The binder covers a patch of helix, strand and loop on a resolvase/invertase-type recombinase catalytic domain-containing protein from Nocardia farcinica. Tryptophans and prolines lie there among polar and charged side chains. The binder is a nanobody and reaches this surface with its CDR3 loop. None of these nanobodies has been made or assayed, so all structures and outcomes are predictions.

Target sequence: MTTAIGYIRQEHAGRDTDQLRALIEACAQRRGLDLAEIYIAELKEFMPLLVLLERMHTVHAQVVIAPTAEHIWSHRRAITEQAEMVIARPEQAWPHRHRWPLPDAVRTW

Starting nanobody: QVQLVESGGGLVQAGGSLRLSCAASRRISSFKIMAWFRQAPGKEREFVAKIRIGDGSTTYGDSVKGRFTISRDKGKNTVYLQMDSLKPEDTAVYYCAATLENIEGLEAFLYDYWGQGTQVTVSS

Co-folded model of the target and the binder:
Amino acid sequence: MTTAIGYIRQEHAGRDTDQLRALIEACAQRRGLDLAEIYIAELKEFMPLLVLLERMHTVHAQVVIAPTAEHIWSHRRAITEQAEMVIARPEQAWPHRHRWPLPDAVRTW
Amino acid sequence: QVQLVESGGGLVQAGGSLRLSCAASRRISSFKIMAWFRQAPGKEREFVAKIRIGDGSTTYGDSVKGRFTISRDKGKNTVYLQMDSLKPEDTAVYYCAATLENIEGLEAFLYDYWGQGTQVTVSS
Repeated sequence: MTTAIGYIRQEHAGRDTDQLRALIEACAQRRGLDLAEIYIAELKEFMPLLVLLERMHTVHAQVVIAPTAEHIWSHRRAITEQAEMVIARPEQAWPHRHRWPLPDAVRTW
Repeated sequence: QVQLVESGGGLVQAGGSLRLSCAASRRISSFKIMAWFRQAPGKEREFVAKIRIGDGSTTYGDSVKGRFTISRDKGKNTVYLQMDSLKPEDTAVYYCAATLENIEGLEAFLYDYWGQGTQVTVSS
């Protein structure tokens, strides 16, 4: 049984946090995951990634589920070093230790 | 090093047409998605169109659907934006963008590579 943790950043949630929780819960159910908790990073949280990683360790999460990409995309490299990363809508997943292409500096003329 | 360069911008009268080009320093087959965004003064960057390189499928922003066409040259590292029936509200700097990830969505933050932009001005 694979343990998952949900991840919501309040700055991207607006007034629809309950709907975002439901997206994560439905995604975990579709994938047969044991959803241990949903971490909601409050607006004033200075280091939400660090808190997420600590909670992942505490609950032994192997999967992180975000409701949509804006909640997790900036943290994708750090998260996939520790777990599978899942976005619930539209549903898409990246495996543990996915090889992300390194961004090159974009040169313009 | 990846380099995206837009060209084809300029001044055109309302109802006219322009064709923008985006040349890539790498073969575009290594990109998964290429897109056009635009930004008018004082506004946020707006999604215009994207093309998924693997299957050629396209997506358009609502404000340009039916008037703009994104395409690619199979033999070149170039993506195009054909802009027809131009309106003054199409006036903006147009940016080419690309990603190596096959990600859903239309948001600018999903793209890692950006050009410098080309100005399009549509006069009435």

Numbering runs sequentially along each chain, not by an antibody scheme, and residues belong to the binder unless marked as the target's. Each round is compared with the parent sequence, the best design up to that point.

Round 1 makes Leu100Ile + Tyr113Val in CDR3, where the leucine rests on target Pro101 and the tyrosine hydrogen-bonds to the backbone of target Leu102. The score is about level, and the parent sequence stays. Ile100 reaches target Pro103 as well, while Val113 has no lasting contact, so a gain may offset a loss.

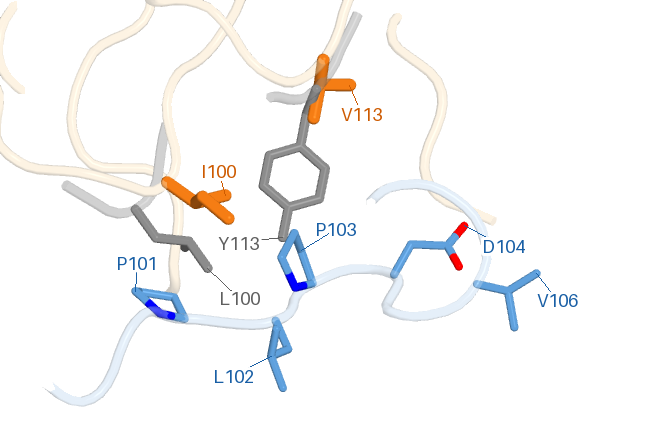
Leu100Ile + Tyr113Val near target Pro101, Leu102 and Pro103, with old side chains gray, new ones orange and target residues blue. These views use one predicted model apiece and draw its polar contacts as dashes; the description keeps to bonds found in a majority of the models.

Round 2 tries Glu104Val, at a CDR3 glutamate that lies against target Pro90 and makes a backbone hydrogen bond to target Gln92. The variant is far superior by the score and becomes the parent sequence. Valine keeps the bond and packs against both residues. The pose shifts, and Glu101 trades contact with target Pro101 for a hydrogen bond to target Trp94. The gain may owe as much to this resettling as to valine's nonpolar surface.

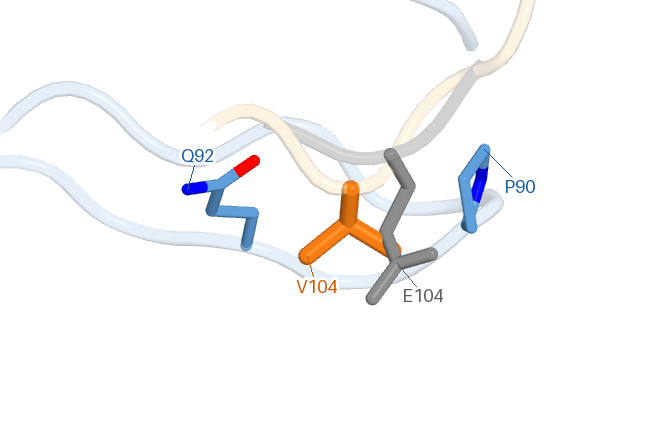
Glu104Val beside target Pro90 and Gln92.

Round 3 pairs Ile103Pro + Phe109Tyr in CDR3. Both old residues touch target Trp73, and the phenylalanine also meets Ala69 and Glu70 on a target helix. By the score, the pair is far inferior. No reliable pose emerges; proline may distort the loop, but the two effects cannot be separated here.

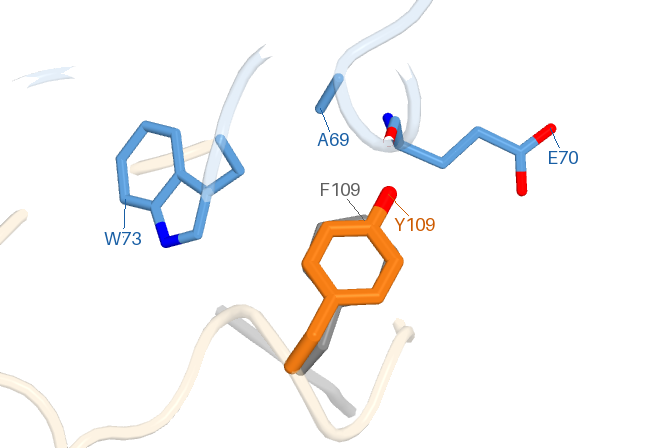
Phe109Tyr with target Ala69, Glu70 and Trp73.

In round 4, Gly105Phe replaces a CDR3 glycine that only grazes target Pro90 and Gln92. The result scores as far inferior. The ring contacts target Ala69, Ile87, Pro90, Gln92 and Trp94, which does not explain the loss. Possibly the surrounding loop cannot comfortably take the added bulk.

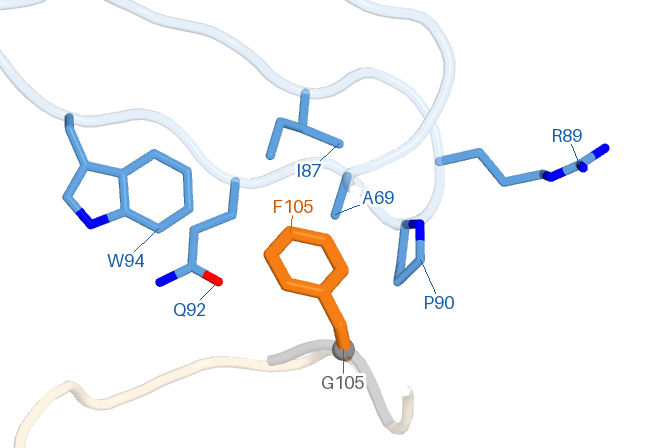
Gly105Phe among target Ala69, Ile87, Pro90, Gln92 and Trp94.

Round 5, Ile103Val + Leu110Ala, shortens two CDR3 side chains that lean on target Trp73. This design is far inferior to the parent sequence by the score. It cannot be placed with confidence, perhaps because too little nonpolar surface remains around the indole ring.

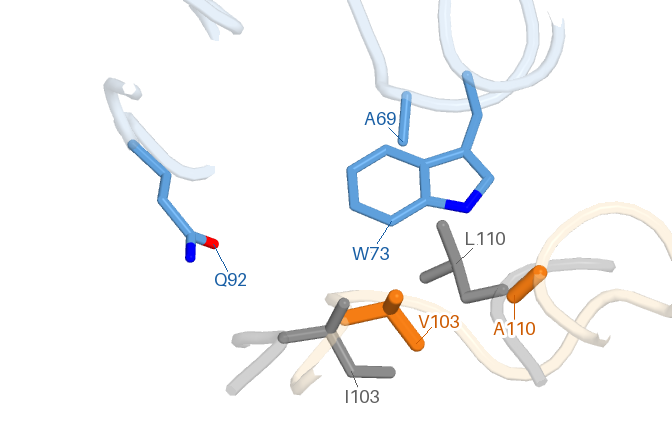
Ile103Val + Leu110Ala near target Ala69, Trp73 and Gln92.

Round 6 takes Leu110Ala alone, trimming just the leucine on target Trp73. Again the score rates it far inferior. The pose is uncertain, and in this parent sequence the one truncation appears enough to unsettle it.

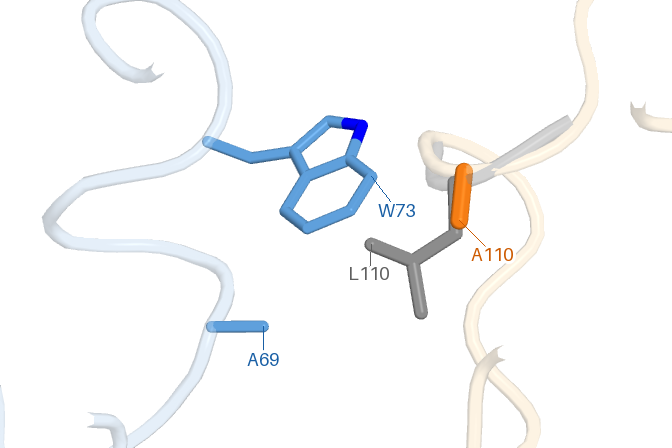
Leu110Ala near target Ala69 and Trp73.

Round 7 makes a smaller cut at the same contact with target Trp73, Leu110Val. It too is far inferior by the score. No dependable pose results, suggesting that this version of the loop needs leucine's reach.

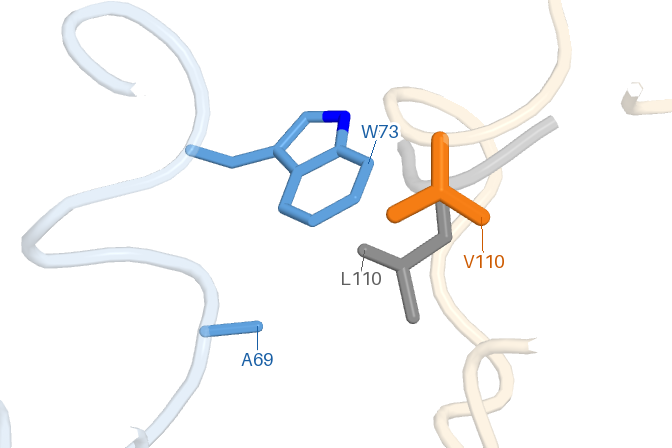
Leu110Val near target Ala69 and Trp73.

Round 8 combines Gly105Phe + Leu110Ala, changing the glycine that skims target Pro90 and Gln92 and the leucine on target Trp73. The combination is superior by the score, and both substitutions are carried forward. Phe105 now lies against target Ala69, Trp73, Ile87 and Pro90, and Ala110 still touches that tryptophan. Each substitution alone is a large setback, so they probably complement each other: alanine makes room for the ring, and the ring replaces the packing that leucine supplied.

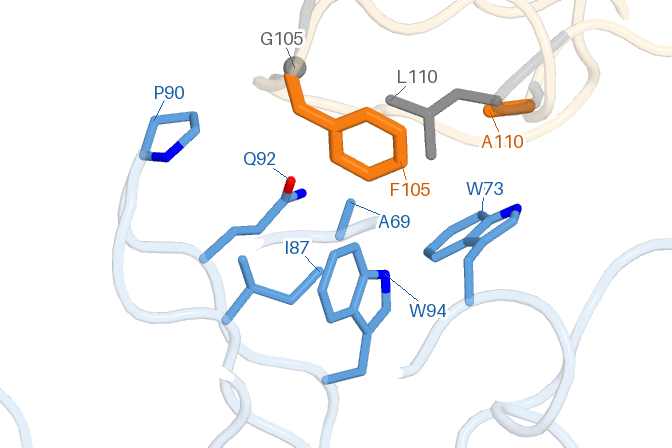
Gly105Phe + Leu110Ala with target Ala69, Trp73, Ile87 and Pro90.

Round 9, Phe109Trp, enlarges the ring that sits on target Ala69, Glu70 and Trp73. The score marks it far inferior. Tryptophan touches the same residues, so the contacts offer no explanation, though its shape may fit less well.

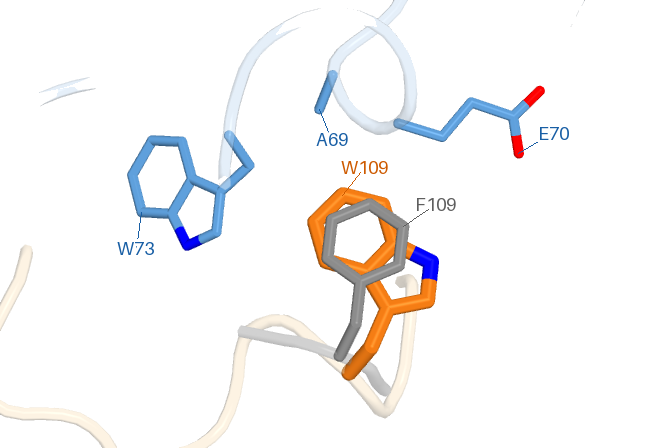
Phe109Trp against target Ala69, Glu70 and Trp73.

Round 10 moves to CDR1 with Ser30Tyr, where serine has no regular target partner. The score is essentially unchanged, and serine stays. Tyrosine hydrogen-bonds to target Asp104, but a bond at the rim may do little more than replace one to water.

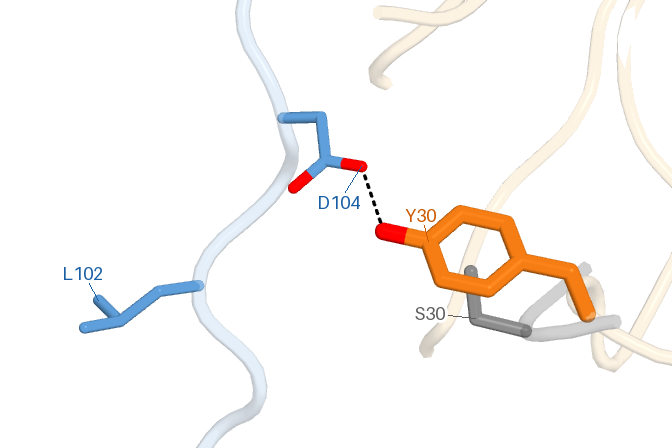
Ser30Tyr near target Leu102 and Asp104.

In round 11, Phe109Thr removes the ring that covers target Ala69, Glu70 and Trp73. This is inferior by the score. Threonine loses contact with target Glu70 and probably fills the site less completely.

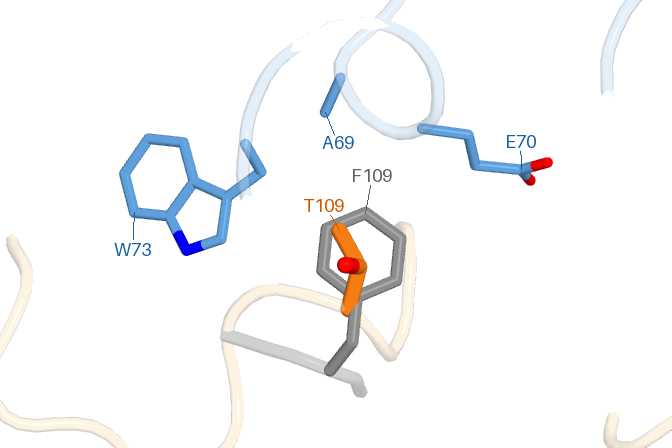
Phe109Thr beside target Ala69, Glu70 and Trp73.

Round 12 brings Glu101Val to CDR3, where the glutamate hydrogen-bonds to target Trp94 and His98 and rests on target Trp100. Superior by the score, this variant becomes the parent sequence. Valine gives up the bonds and nestles against target Trp73, Trp100 and Pro101. These rings likely suit a nonpolar group better than a charge that is costly to take out of water.

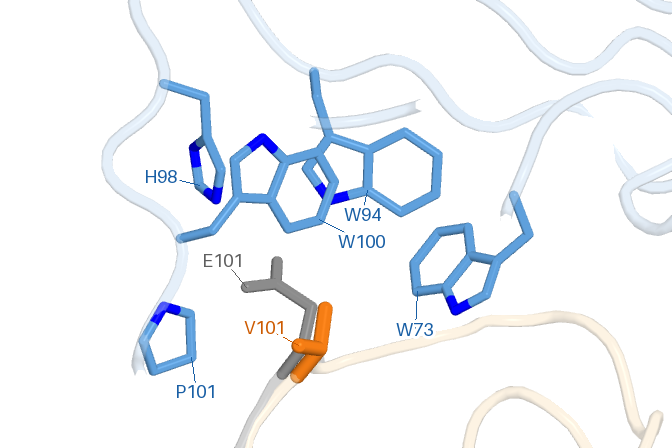
Glu101Val among target Trp73, Trp94, His98, Trp100 and Pro101.

Round 13 tests Leu100Phe + Ala110Thr, at residues touching target Pro101 and Trp73 respectively. The pair proves far inferior by the score. Both contacts persist, and Phe105 adds one with target Trp94. Crowding is plausible, but neither substitution can be singled out.

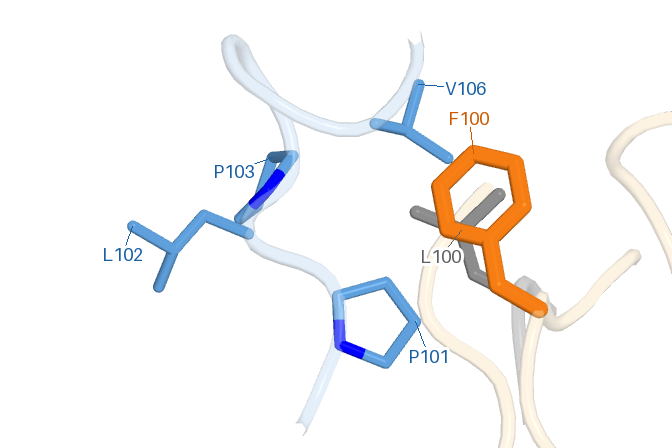
Leu100Phe near target Pro101, Leu102 and Pro103.

Round 14, Val104Glu, restores glutamate where valine packs against target Pro90 and Gln92. The two score about equally, and valine is retained. Glutamate keeps both contacts and the backbone bond, while Asp112 gains contact with target Pro103. Valine's earlier advantage therefore seems to depend on the rest of the loop.

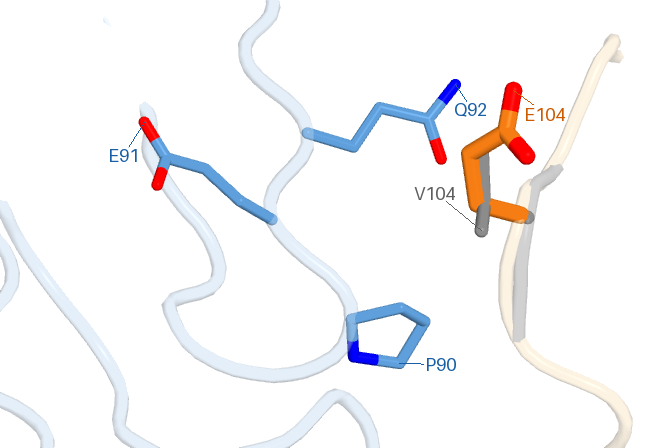
Val104Glu beside target Pro90, Glu91 and Gln92.

Round 15 makes Arg26Tyr + Leu100Tyr, changing a CDR1 arginine with no stable contact and the leucine on target Pro101. By the score it is far inferior. Tyr26 finds no partner, and Tyr100 touches target Pro101 and Pro103. As in round 13, an aromatic ring at position 100 may fit poorly, but it is not isolated in either case.

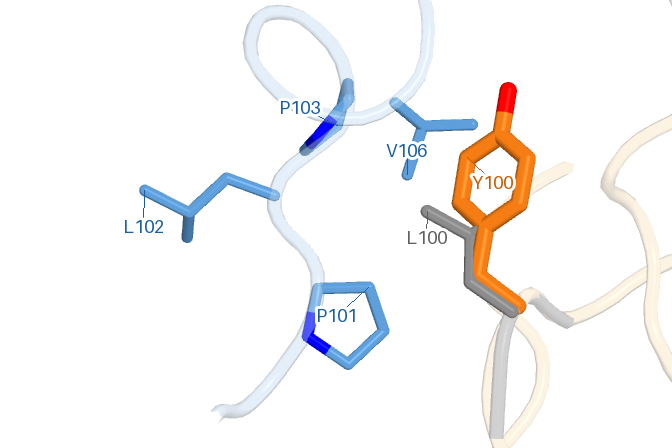
Leu100Tyr near target Pro101 and Pro103.

In round 16, Tyr113Leu replaces a tyrosine that now only brushes target Asp104. The variant comes out inferior by the score. Leucine makes no persistent contact, and so small a change explains little; the tyrosine may help support the base of CDR3.

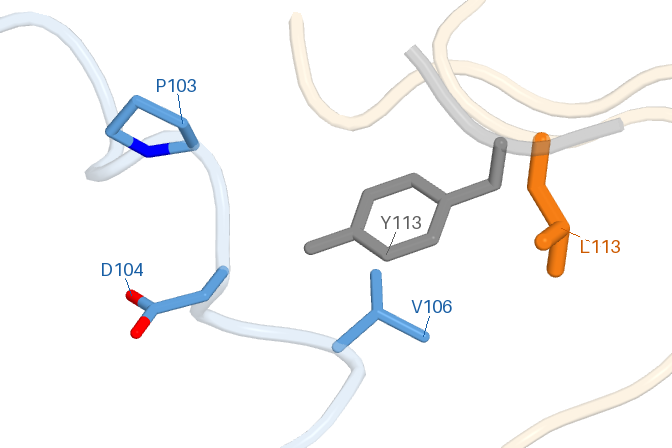
Tyr113Leu near target Pro103, Asp104 and Val106.

Round 17, Phe109Tyr, adds a hydroxyl to the ring on target Ala69, Glu70 and Trp73. It scores as inferior. Yet the packing remains, tyrosine hydrogen-bonds to the backbone of target Glu70, and Glu107 no longer sits near that residue's like charge. The contacts do not account for the loss, though burying the hydroxyl may cost more than its bond returns.

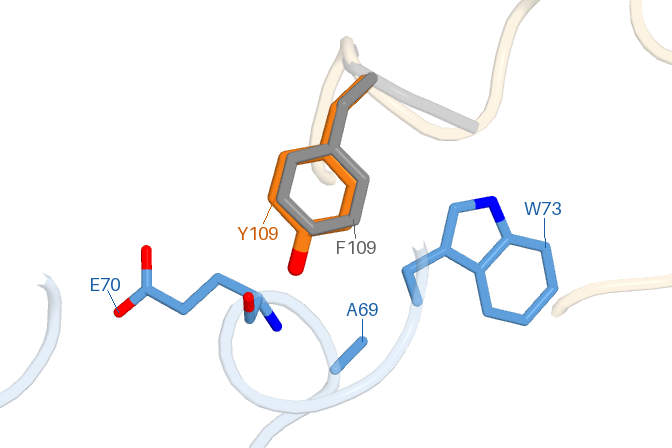
Phe109Tyr against target Ala69, Glu70 and Trp73.

Round 18 applies Val104Glu + Phe105Gly. The valine touches target Pro90 and Gln92, and the ring spans target Ala69, Trp73, Ile87 and Pro90. The outcome is far inferior by the score. The binder adopts a different pose, with Glu104 making a backbone hydrogen bond to target Glu70 and Gly105 scarcely reaching that residue. Since Val104Glu alone is neutral, losing the ring is the likely cause.

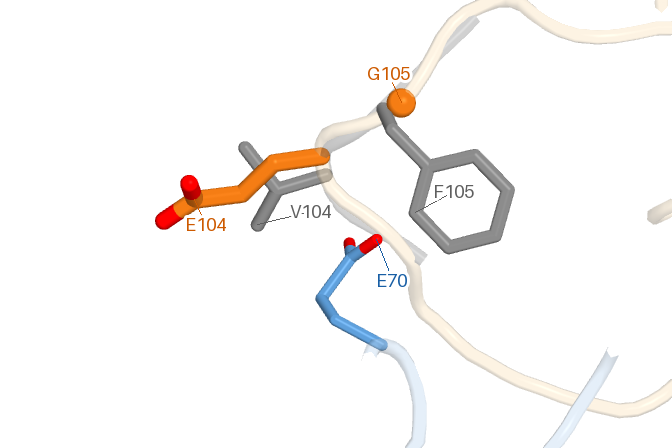
Val104Glu + Phe105Gly near target Glu70, with the old binder laid onto the new pose.

Round 19 tries Ser30Arg at the CDR1 serine, which lacks a steady contact. The score hardly moves, and the parent sequence stands. Arginine forms a salt bridge with target Asp104, probably too exposed to water to add much.

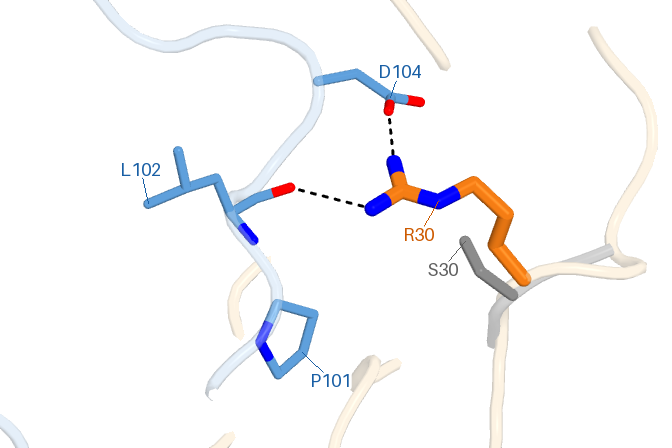
Ser30Arg near target Pro101, Leu102 and Asp104.

The best design overall comes from round 12 and carries Glu101Val + Glu104Val + Gly105Phe + Leu110Ala. It is far superior to the start by the score, and its interface is predicted with confidence.

Final nanobody: QVQLVESGGGLVQAGGSLRLSCAASRRISSFKIMAWFRQAPGKEREFVAKIRIGDGSTTYGDSVKGRFTISRDKGKNTVYLQMDSLKPEDTAVYYCAATLVNIVFLEAFAYDYWGQGTQVTVSS

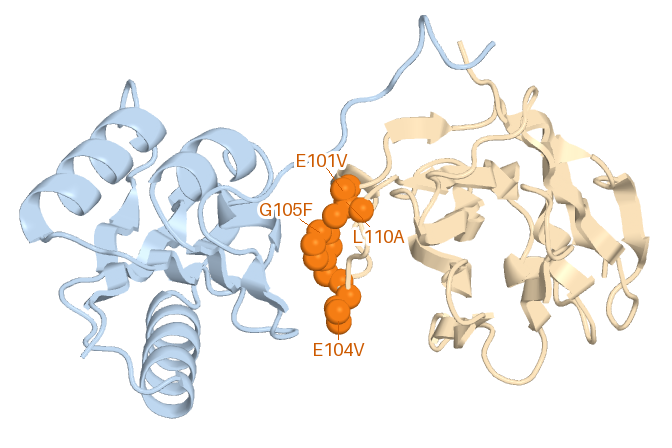
The final complex, with the target pale blue, the binder pale orange and side chains that differ from the start as orange spheres.

Against this target, the predictions favor a largely nonpolar CDR3 gathered around target Trp73, which Val101, Ile103, Phe105, Phe109 and Ala110 all touch. Position 101 does better with valine than glutamate, and position 109 prefers phenylalanine to tryptophan, tyrosine or threonine. Positions 105 and 110 work as a pair, a ring with a small partner. Asn102 and Val104 make backbone hydrogen bonds to target Gln92, and position 104 also accepts glutamate in the finished loop. Leu100 supplies an aliphatic contact with target Pro101, and Tyr113 is worth keeping.

The predictions argue against making only half of the change at 105 and 110 and, less certainly, against an aromatic ring at 100 or proline at 103. Polar contacts from position 30 to target Asp104 bring no evident gain in predicted binding.